The target is arginine--tRNA ligase from Labrys.

Target sequence: MDLMEWLGHVVEGGIASLQAVGHLPADLDLTSIDIERPDEPGRGDFTCNAALVLSRPAGLPARTLAGLLAETLEGTEGIRAIEIAGPGFLNLTLTPAIWARMLAAVLEAGSRYGASERGGAGLSTIAFHATDPQSARPLSPARCEAVGTALANMLDHLGSRADRRFRTRPEKADVVVRLGPFLGLKGREAAAMAGHFADELDLSAIAGIVGRDAACLGMLMQPAGAPLMLDLDRLADQSHANAVFHLHYAHARCCALRLRGEEMVHVDFDHSRWDVRAFEDEGARLILRLLALYPSQIDLAVRQCEPYRLLQHLCGLAEGLHQQYYRSLGAPHLRFIRDDDRLLTGARLALVRGVETVLKSGLALLGSSAPNEMR

Starting minibinder sequence: MEKFNLIVKRKKDGSANIKLIPKETGELAFQLIVSKYDKEMKEAVKKWIKKLEEKYGYEVTLIE

The two are predicted to dock like this:
């Protein structure tokens, strides 16, 4: 189940109900309606702006329309609570059971989670243009390769057939990337790159110093249109200040927890046997929301030509896992593995497996491996 | 023939910022920020200038 797609259909159904009774006109533009993660804790799982967008066509105050829309959604299987907030936002809280169904779908899909056939096996071409059209400087081969490979991987994931011969001159292409300049290198090993221009410095040269994963992800750590300066010391740093380390360690932690669970407790991945109360705490809900948003982040990254968006999403997922793990060390009721509670352990390890699945898939889309252990 | 300045700015902590800038545009072409500007790094800079001149025919002025 693609949870965000399901939730979009639920809201559209509510809008259709209001159209049927005459509160909304039949010919509405719904493209500005968004369902997003709330900015603050305690605001439900998602927030929807439909009443604000449709207030003018309805001729109603946004909060009044929000009330009508909330009535159409009341009793929907999977929705636990609806709150009208501020000028007319709908804050939606989902049931633990619907979260369990989403997580089960993630585990079933595995590496294919968020994949689709929308591309229809159509050829997709990629071109790079300088952000500054007046610049005479050649585009960075390393940056083109990293950004292009990530976009090509995501296009293939969505059912297209990406042409991996990236174009670096103005011409027609299905995907056109405005690429900012690669300005240089920083760090103790920057001297090893003396004698290279930016236009000679390819991805394999950088990988020779910091490793392939750090080279690929390092090229994606700024928006594609922004200037990029690589900090080689940060890319080699064994701390969470290094996004490569941050992501890899989160994946390795998931693997370690999964293996410990399989070793000590028989874990049942049948979601009908999970204790879904594992999904009630704010840390678990944050992780679940980030898992649910992964397919839409792939689609958005492709449409905006911006692999950086997917990288940021994965960093957020890794942070959510790390915070939940650290909380569990100080709070016995949050422990992932409870010898005395098999169903709770199963649910918590399923959540960990979901994180493992998405981190591995997302890192692969960005051109990085996902090590099972940190070395 | 395209003309460049290679500008080395040394800092008190022993680090250096080394910028390659075309004279015509003044726009940063490439930059190295190194943690130590020692004898080995000075030789690397000389090799870099030589490569720029031999491979591309550039005229590079070193400014320290």
């Amino acid at each position: 189940m693609d949870l965000m797609e399901w939730l979009g259909h639920v809201v559209e159904g509510g809008i259709a109900s209001l159209q049927a009774v005459g509160h909304l006109p039949a010919d509405l533009d719904l493209t500005s309606i968004d369902i997003e993660r709330p900015d603050e804790p305690g605001r439900g799982d998602f927030t929807c702006n439909a009443a604000l967008v449709l207030s003018r066509p309805a001729g109603l105050p946004a909060r009044t329309l929000a009330g009508l829309l909330a009535e159409t959604l009341e009793g929907t299987e999977g929705i636990r609570a609806i709150e009208i907030a501020g000028p007319g936002f709908l804050n939606l809280t989902l049931t633990p059971a619907i979260w369990a169904r989403m997580l089960a779908a993630v585990l079933e899909a595995g590496s294919r989670y968020g994949a689709s056939e929308r591309g229809g096996a159509g050829l997709s071409t990629i071109a790079f243009h300088a952000t500054d059209p007046q610049s005479a400087r050649p585009l960075s081969p390393a940056r083109c390769e990293a950004v292009g490979t990530a976009l090509a991987n995501m296009l293939d994931h969505l059912g297209s057939r990406a042409d991996r011969r990236f174009r670096t001159r103005p011409e027609k292409a299905d995907v056109v990337v405005r690429l900012g300049p690669f300005l240089g290198l920083k760090g103790r090993e920057a001297a090893a790159m003396a004698g290279h221009f930016a236009d000679e410095l390819d991805l394999s040269a950088i990988a020779g110093i910091v490793g392939r994963d750090a080279a690929c992800l390092g090229m994606l750590m700024q928006p594609a249109g922004a200037p990029l300066m690589l900090d080689l010391d940060r890319l080699a740093d064994q701390s969470h200040a290094n996004a490569v380390f941050h992501l890899h360690y989160a994946h390795a932690r998931c693997c370690a927890l999964r293996l410990r669970g399989e070793e000590m407790v028989h874990v049942d991945f049948d979601h009908s046997r999970w204790d879904v109360r594992a999904f009630e705490d704010e840390g678990a809900r944050l992780i679940l929301r980030l898992l649910a948003l992964y397919p839409s982040q792939i689609d958005l990254a492709v449409r905006q030509c911006e692999p950086y968006r997917l990288l940021q999403h994965l960093c957020g997922l890794a942070e959510g896992l790390h915070q939940q793990y650290y909380r569990s060390l100080g709070a016995p009721h949050l422990r992932f593995i409870r010898d005395d509670d098999r169903l709770l352990t199963g649910a918590r390890l399923a959540l960990v497996r979901g994180v493992e699945t998405v981190l591995k898939s997302g890192l692969a889309l960005l051109g990085s491996s996902a090590p099972n252990e940190m070395r | 023939m395209e003309k460049f300045n290679l500008i080395v700015k040394r800092k008190k902590d022993g680090s250096a910022n080394i910028k390659l800038i075309p004279k015509e545009t003044g726009e940063l072409a490439f930059q190295l920020i190194v943690s130590k500007y020692d004898k080995e790094m000075k030789e690397a800079v000389k090799k870099w200038i030589k490569k720029l001149e031999e491979k591309y025919g550039y005229e590079v002025t070193l400014i320290e």

All structures here are computed rather than measured, so every effect on binding is a prediction.

## Mutant 1: L32E and Y56F

Grafting L32E and Y56F onto the starting design, the first incumbent, greatly loosens its predicted grip on the target. Leu32, on the binder's third strand, rests against target Leu185 and Ala194, while Tyr56, on the binder's helix, lies against target Phe197 and Glu200. The mutant cannot be placed reliably on the target. A carboxylate in the nonpolar site of Leu32 is a likely cause, although its effect cannot be separated from the loss of the tyrosine hydroxyl. Neither mutation is kept.

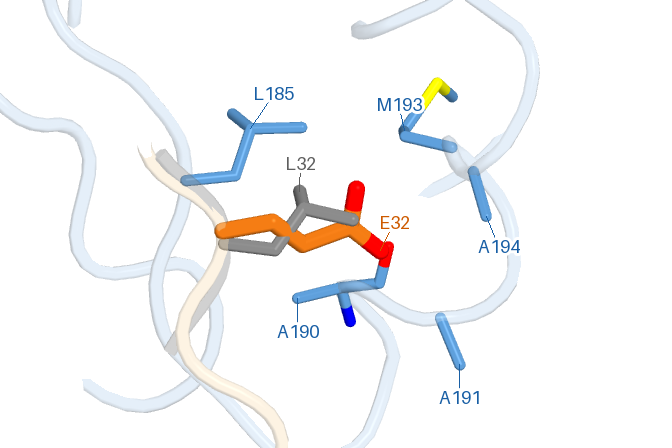
L32E is laid onto the earlier pose near target Leu185, Ala191 and Ala194, with the old side chain gray, the new one orange and target residues blue. Dashes in these pictures mark polar contacts in a single prediction; the text goes by what most predictions agree on, which may be fewer bonds.

## Mutant 2: F30M and L52E

What F30M and L52E produce together is much weaker predicted binding. Binder Phe30, also on the third strand, nestles against the target stretch from Phe182 to Leu185 and against Ala198. Binder Leu52, in the helix, makes no consistent target contact. The mutant has no dependable bound arrangement. Flexible methionine may replace the flat ring poorly, and glutamate may unsettle the packing of the helix, but either could be responsible. The starting design stays.

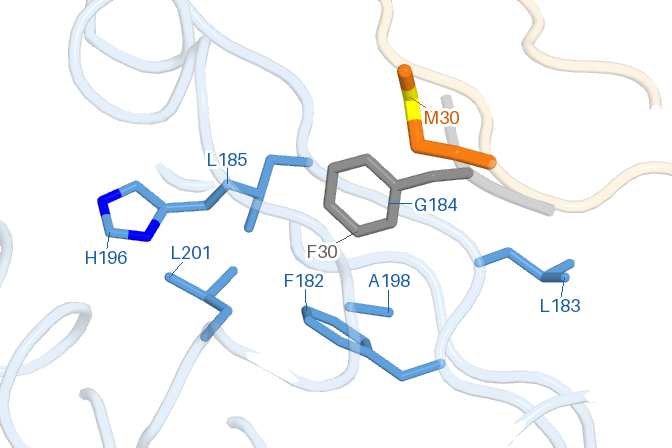
F30M is laid onto the earlier pose beside target Phe182, Leu183, Gly184, Leu185 and Ala198.

## Mutant 3: F30Y

F30Y, compared with the incumbent, is predicted to reduce affinity sharply. This isolates binder position 30: adding only a hydroxyl to the ring leaves the model without a trustworthy placement. The site around target Leu183 and Leu185 probably lacks either the room or a suitable hydrogen-bond partner for a polar tip. Phenylalanine is retained.

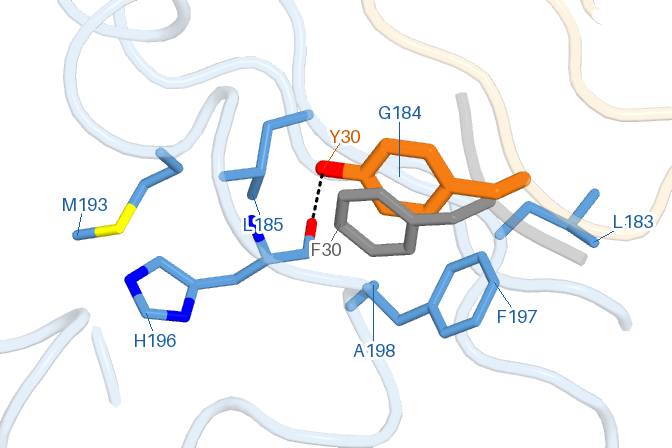
F30Y is shown with target Leu183, Leu185, Met193, His196 and Phe197.

## Mutant 4: L52F

Computed binding strength for the L52F mutant seems lower than for the incumbent. Binder Leu52 has no persistent target contact to lose at this stage, and the mutant's position on the target is uncertain, so contacts do not explain the result. A bulkier ring might disturb how the helix sits against the rest of the binder. The mutation is dropped.

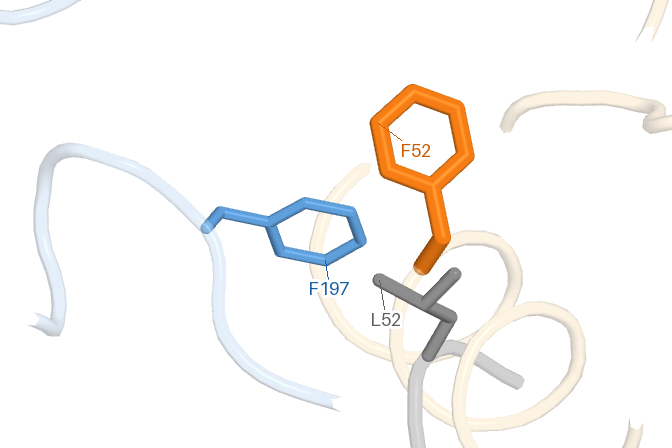
L52F is shown with target Phe197.

## Mutant 5: K39E and M41S

Taken as a pair, K39E and M41S may well make the binder hold the target more tightly than the incumbent does, according to the prediction. Both lie early in the binder's helix. Position 39 has no regular target contact as either lysine or glutamate. Met41 leans on target Ala191, whereas the smaller Ser41 only grazes it, and binder Ala44 now settles against that alanine.

Removing the long methionine may let the helix seat differently, and glutamate near the start of a helix often stabilizes it. Neither mutation can be credited separately, and both are carried forward.

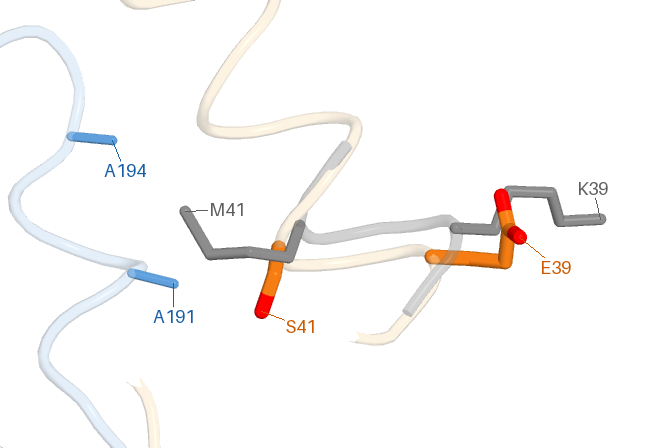
M41S and K39E are shown with target Ala191 and Ala194.

## Mutant 6: T25K and K51H

Should the binder carry T25K and K51H, its affinity is expected to hold roughly steady. Binder loop position 25 makes no lasting target contact before or after. In the helix, His51 preserves the packing and the hydrogen bond that Lys51 makes with the backbone of target Gly195, and trades the salt bridge to target Glu200 for a hydrogen bond. Binder Leu32 also reaches target Ala190. One polar interaction replacing another fits the similar outcome, and the incumbent continues without either mutation.

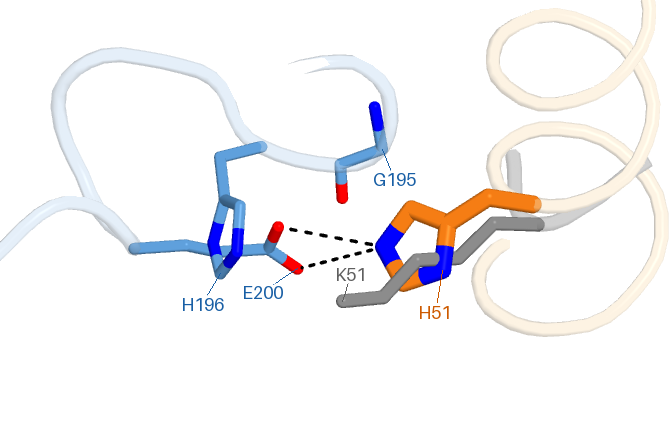
K51H is shown with target Gly195, His196 and Glu200.

## Mutant 7: L28Y

Grafting L28Y onto the incumbent loosens its modelled grip considerably. In this binder loop, leucine and tyrosine both lie against target Leu183 and both make a backbone hydrogen bond to target Arg137. Binder Leu32 even adds contact with target Ala190. The contacts therefore leave the loss unexplained, though the larger ring could strain the loop leading into the third strand. Leu28 stays.

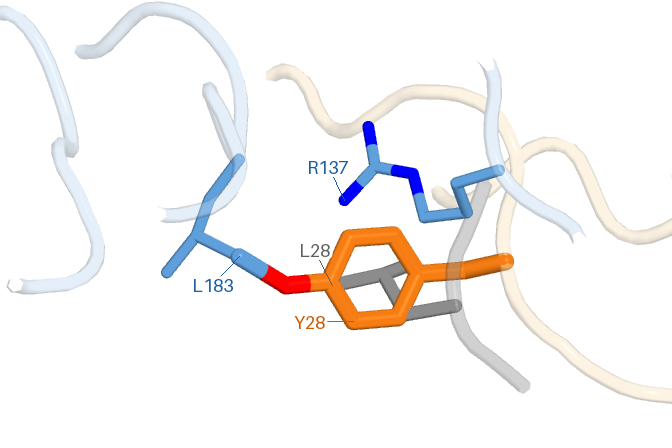
L28Y is shown with target Arg137 and Leu183.

## Mutant 8: Y56K

What Y56K produces, in the model, is tighter binding. Near the end of the binder's helix, Tyr56 lies against target Phe197 and Glu200 and hydrogen-bonds to the latter. Lys56 instead runs along target Ala198 and Asp199, forming salt bridges with Asp199 and Glu200. A flexible, positively charged side chain appears to suit these adjacent acids better than an aromatic ring does.

The gain comes despite losses elsewhere: binder Leu20 leaves target Phe197, binder Leu28 leaves target Leu183, and binder Lys51 gives up its salt bridge with target Glu200. This mutant becomes the incumbent.

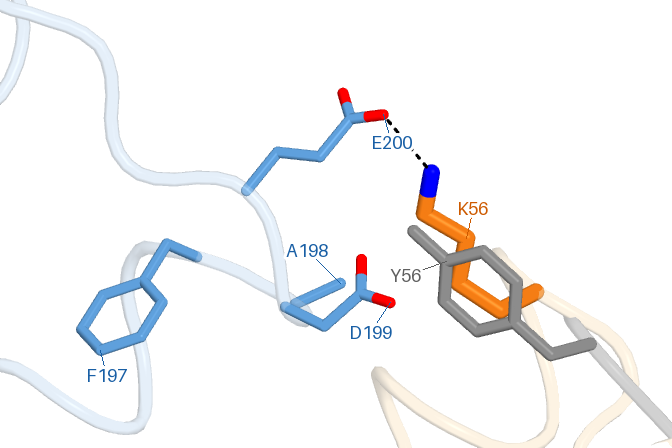
Y56K is shown with target Phe197, Ala198, Asp199 and Glu200.

## Mutant 9: I33Y

I33Y, compared with the incumbent, is predicted to reduce affinity. Ile33 helps pair the binder's third strand with the target through backbone hydrogen bonds to Leu185 and Gly187, while its side chain touches target Lys186 and Met229. Tyrosine keeps the backbone pairing and the Lys186 contact but loses Met229. Farther away, the salt bridge from binder Lys56 to target Asp199 also disappears. A compact, branched side chain probably fits better against the methionine, and Ile33 is retained.

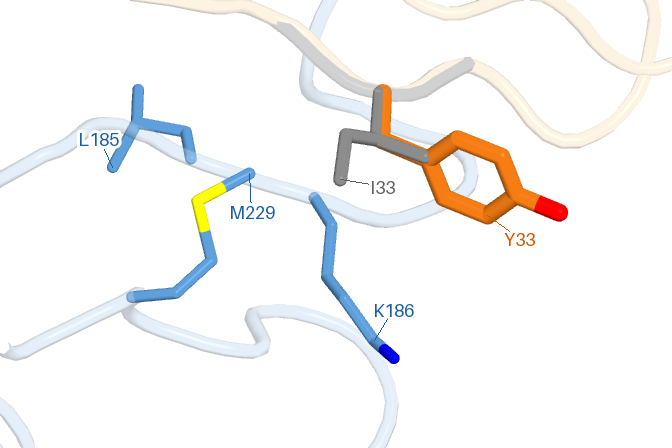
I33Y is shown with target Leu185, Lys186 and Met229.

## Mutant 10: P22D and T25K

Predicted binding strength for the mutant with P22D and T25K seems higher than for the incumbent. Position 22, on the binder's second strand, has no stable target contact with either residue. In the following loop, Thr25 only brushes target Ala136, whereas the longer Lys25 rests against it.

Contacts around target Arg137 also reorganize. It loses the backbone hydrogen bond from binder Leu28 but gains a salt bridge with binder Glu2 and packing from binder Phe4 and Ala29, which plausibly accounts for the improvement. T25K brings no net gain alongside K51H in mutant 6, so its value may depend on context, or P22D may drive the change. Both mutations join the incumbent.

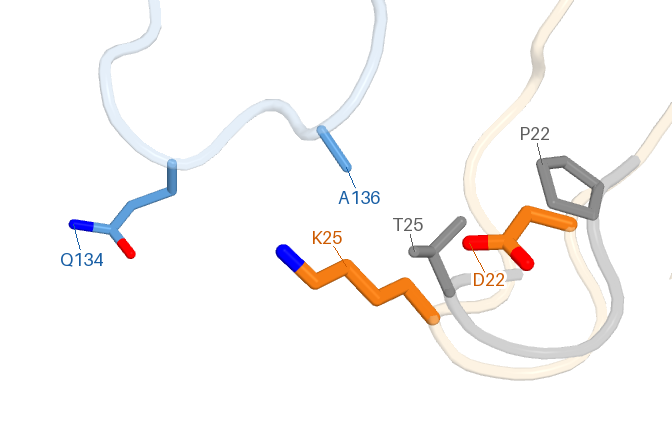
T25K and P22D are shown with target Gln134 and Ala136.

## Mutant 11: E2R and W48F

Taken as a whole, the mutant with E2R and W48F may well bind far less tightly than the incumbent, as modelled. At the binder's N-terminus, Arg2 cannot keep the salt bridge from Glu2 to target Arg137 and only skims target Ala136. Binder Phe4 and Ala29 also leave Arg137. Binder Glu27 and the Leu28 backbone engage it instead, but Glu27 now sits near the like charge of target Asp132.

In the helix, Phe48 keeps the packing of Trp48 against target Ala194 and Phe197 and adds His196. Without the indole NH, however, it cannot hydrogen-bond to the backbone of target Ala198. Binder Phe30 also loses target Phe182. Either mutation could contribute to the decline, and neither is kept.

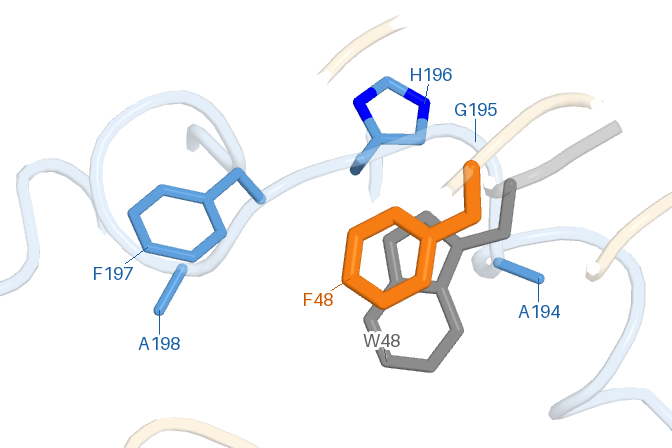
W48F is shown with target Ala194, His196, Phe197 and Ala198.

## Mutant 12: F30I and L52Q

Should the binder carry F30I and L52Q, its affinity is expected to fall steeply. In the incumbent, Phe30 spans target Phe182 to Leu185 and reaches Phe197, while Leu52 now lies against target Ala198 and Asp199. Ile30 touches only target Phe197 and Ala198, and the polar Gln52 makes just glancing contact with target Gly195 and Phe197.

Binder Glu2, Phe4 and Ala29 release target Arg137, while binder Phe4, Leu20 and Ala29 gather on target Phe197. This suggests that the binder shifts as a whole, perhaps because isoleucine cannot fill the space of the ring. The incumbent is unchanged.

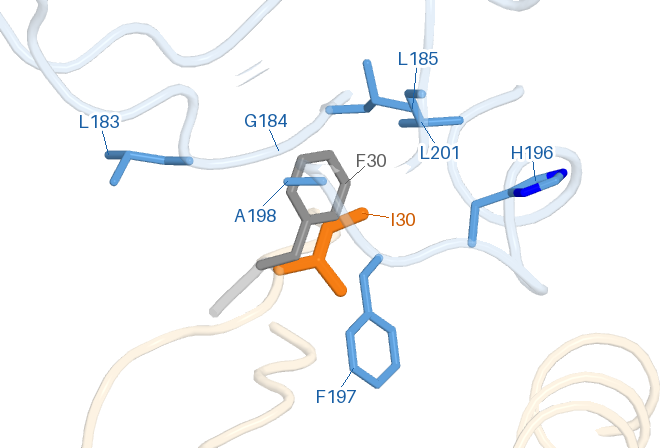
F30I is shown with target Leu183, Leu185, Phe197 and Ala198.

## Mutant 13: F30E and L32R

Grafting F30E and L32R onto the incumbent severely loosens its predicted grip. Phe30 and Leu32 project from the same face of the binder's strand, and both touch target Leu185. With charges at these positions, no credible complex emerges. The likely cost is stripping water from charged groups against a largely nonpolar surface, which would also fit mutant 1. Both mutations are discarded.

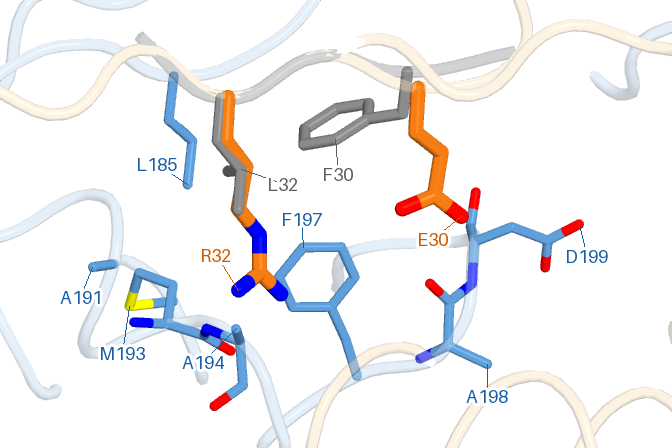
F30E and L32R are laid onto the earlier pose near target Leu185, Ala194 and Phe197.

## Mutant 14: F30Y and L52F

What F30Y and L52F produce is far weaker computed binding. Of the target stretch from Phe182 to Leu185, binder Tyr30 keeps only Gly184. It lies against target His196, Phe197, Ala198 and Leu201 and hydrogen-bonds to the backbone of Met193. Binder position 52 moves from target Ala198 and Asp199 to Gly195, His196 and Phe197.

Binder Phe4, Leu20 and Ala29 again collect on target Phe197, while binder Phe4, Leu32 and Trp48 lose target Arg137, Leu185 and Phe197, respectively. The new contacts apparently do not repay those surrendered. Each mutation is also unfavorable alone in the starting design, and neither is adopted.

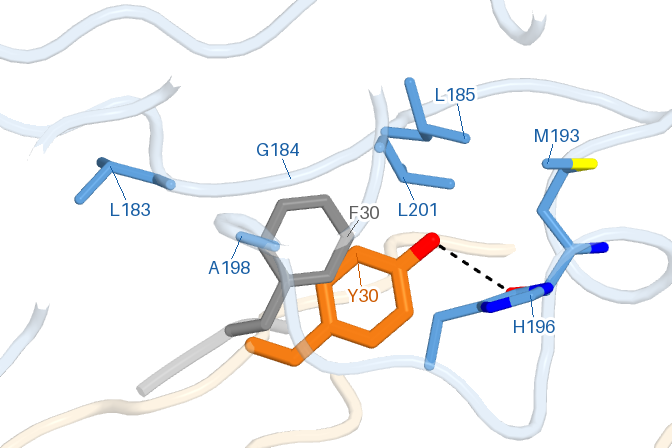
F30Y is shown with target Gly184, Leu185, Met193, His196 and Leu201.

## The final design and what the target favors

The best design overall is mutant 10, which carries P22D, T25K, K39E, M41S and Y56K. It is predicted to bind far better than the starting design, and its interface is modelled with confidence.

Final sequence: MEKFNLIVKRKKDGSANIKLIDKEKGELAFQLIVSKYDEESKEAVKKWIKKLEEKKGYEVTLIE

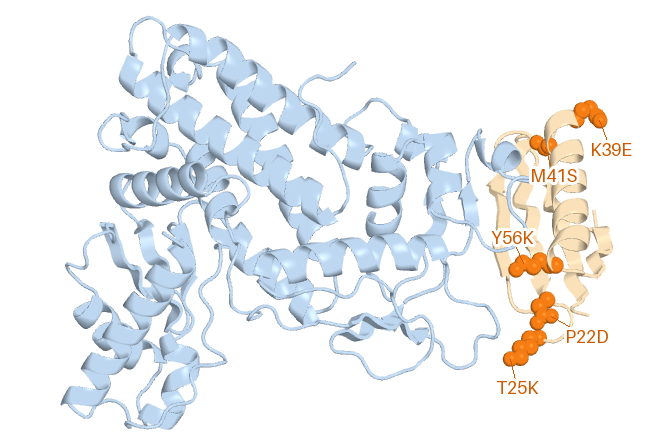
The final complex is shown with the target pale blue, the binder pale orange and side chains that differ from the start as orange spheres.

The predictions favor a binder strand that pairs, through the backbones of Gln31 and Ile33, with target Leu183, Leu185 and Gly187. On that strand they prefer phenylalanine at 30, a nonpolar residue such as leucine at 32, and isoleucine at 33 against target Met229. Along the binder's helix, they favor Ala44 against target Ala191, seen when Glu39 and Ser41 arrive together, along with tryptophan at 48 for packing and hydrogen bonding, leucine at 52, and lysine at 56 beside target Asp199 and Glu200. Around target Ala136 and Arg137, the preferred arrangement combines an acid at binder position 2 with packing from Phe4, Lys25 and Ala29.

Single mutations argue against tyrosine at binder positions 28, 30 and 33, and against phenylalanine at 52. With less certainty, because the evidence comes from paired mutations, the predictions also disfavor charges at 30 and 32, nonaromatic replacements at 30, polar residues at 52, and a positive charge at 2 combined with loss of the tryptophan at 48.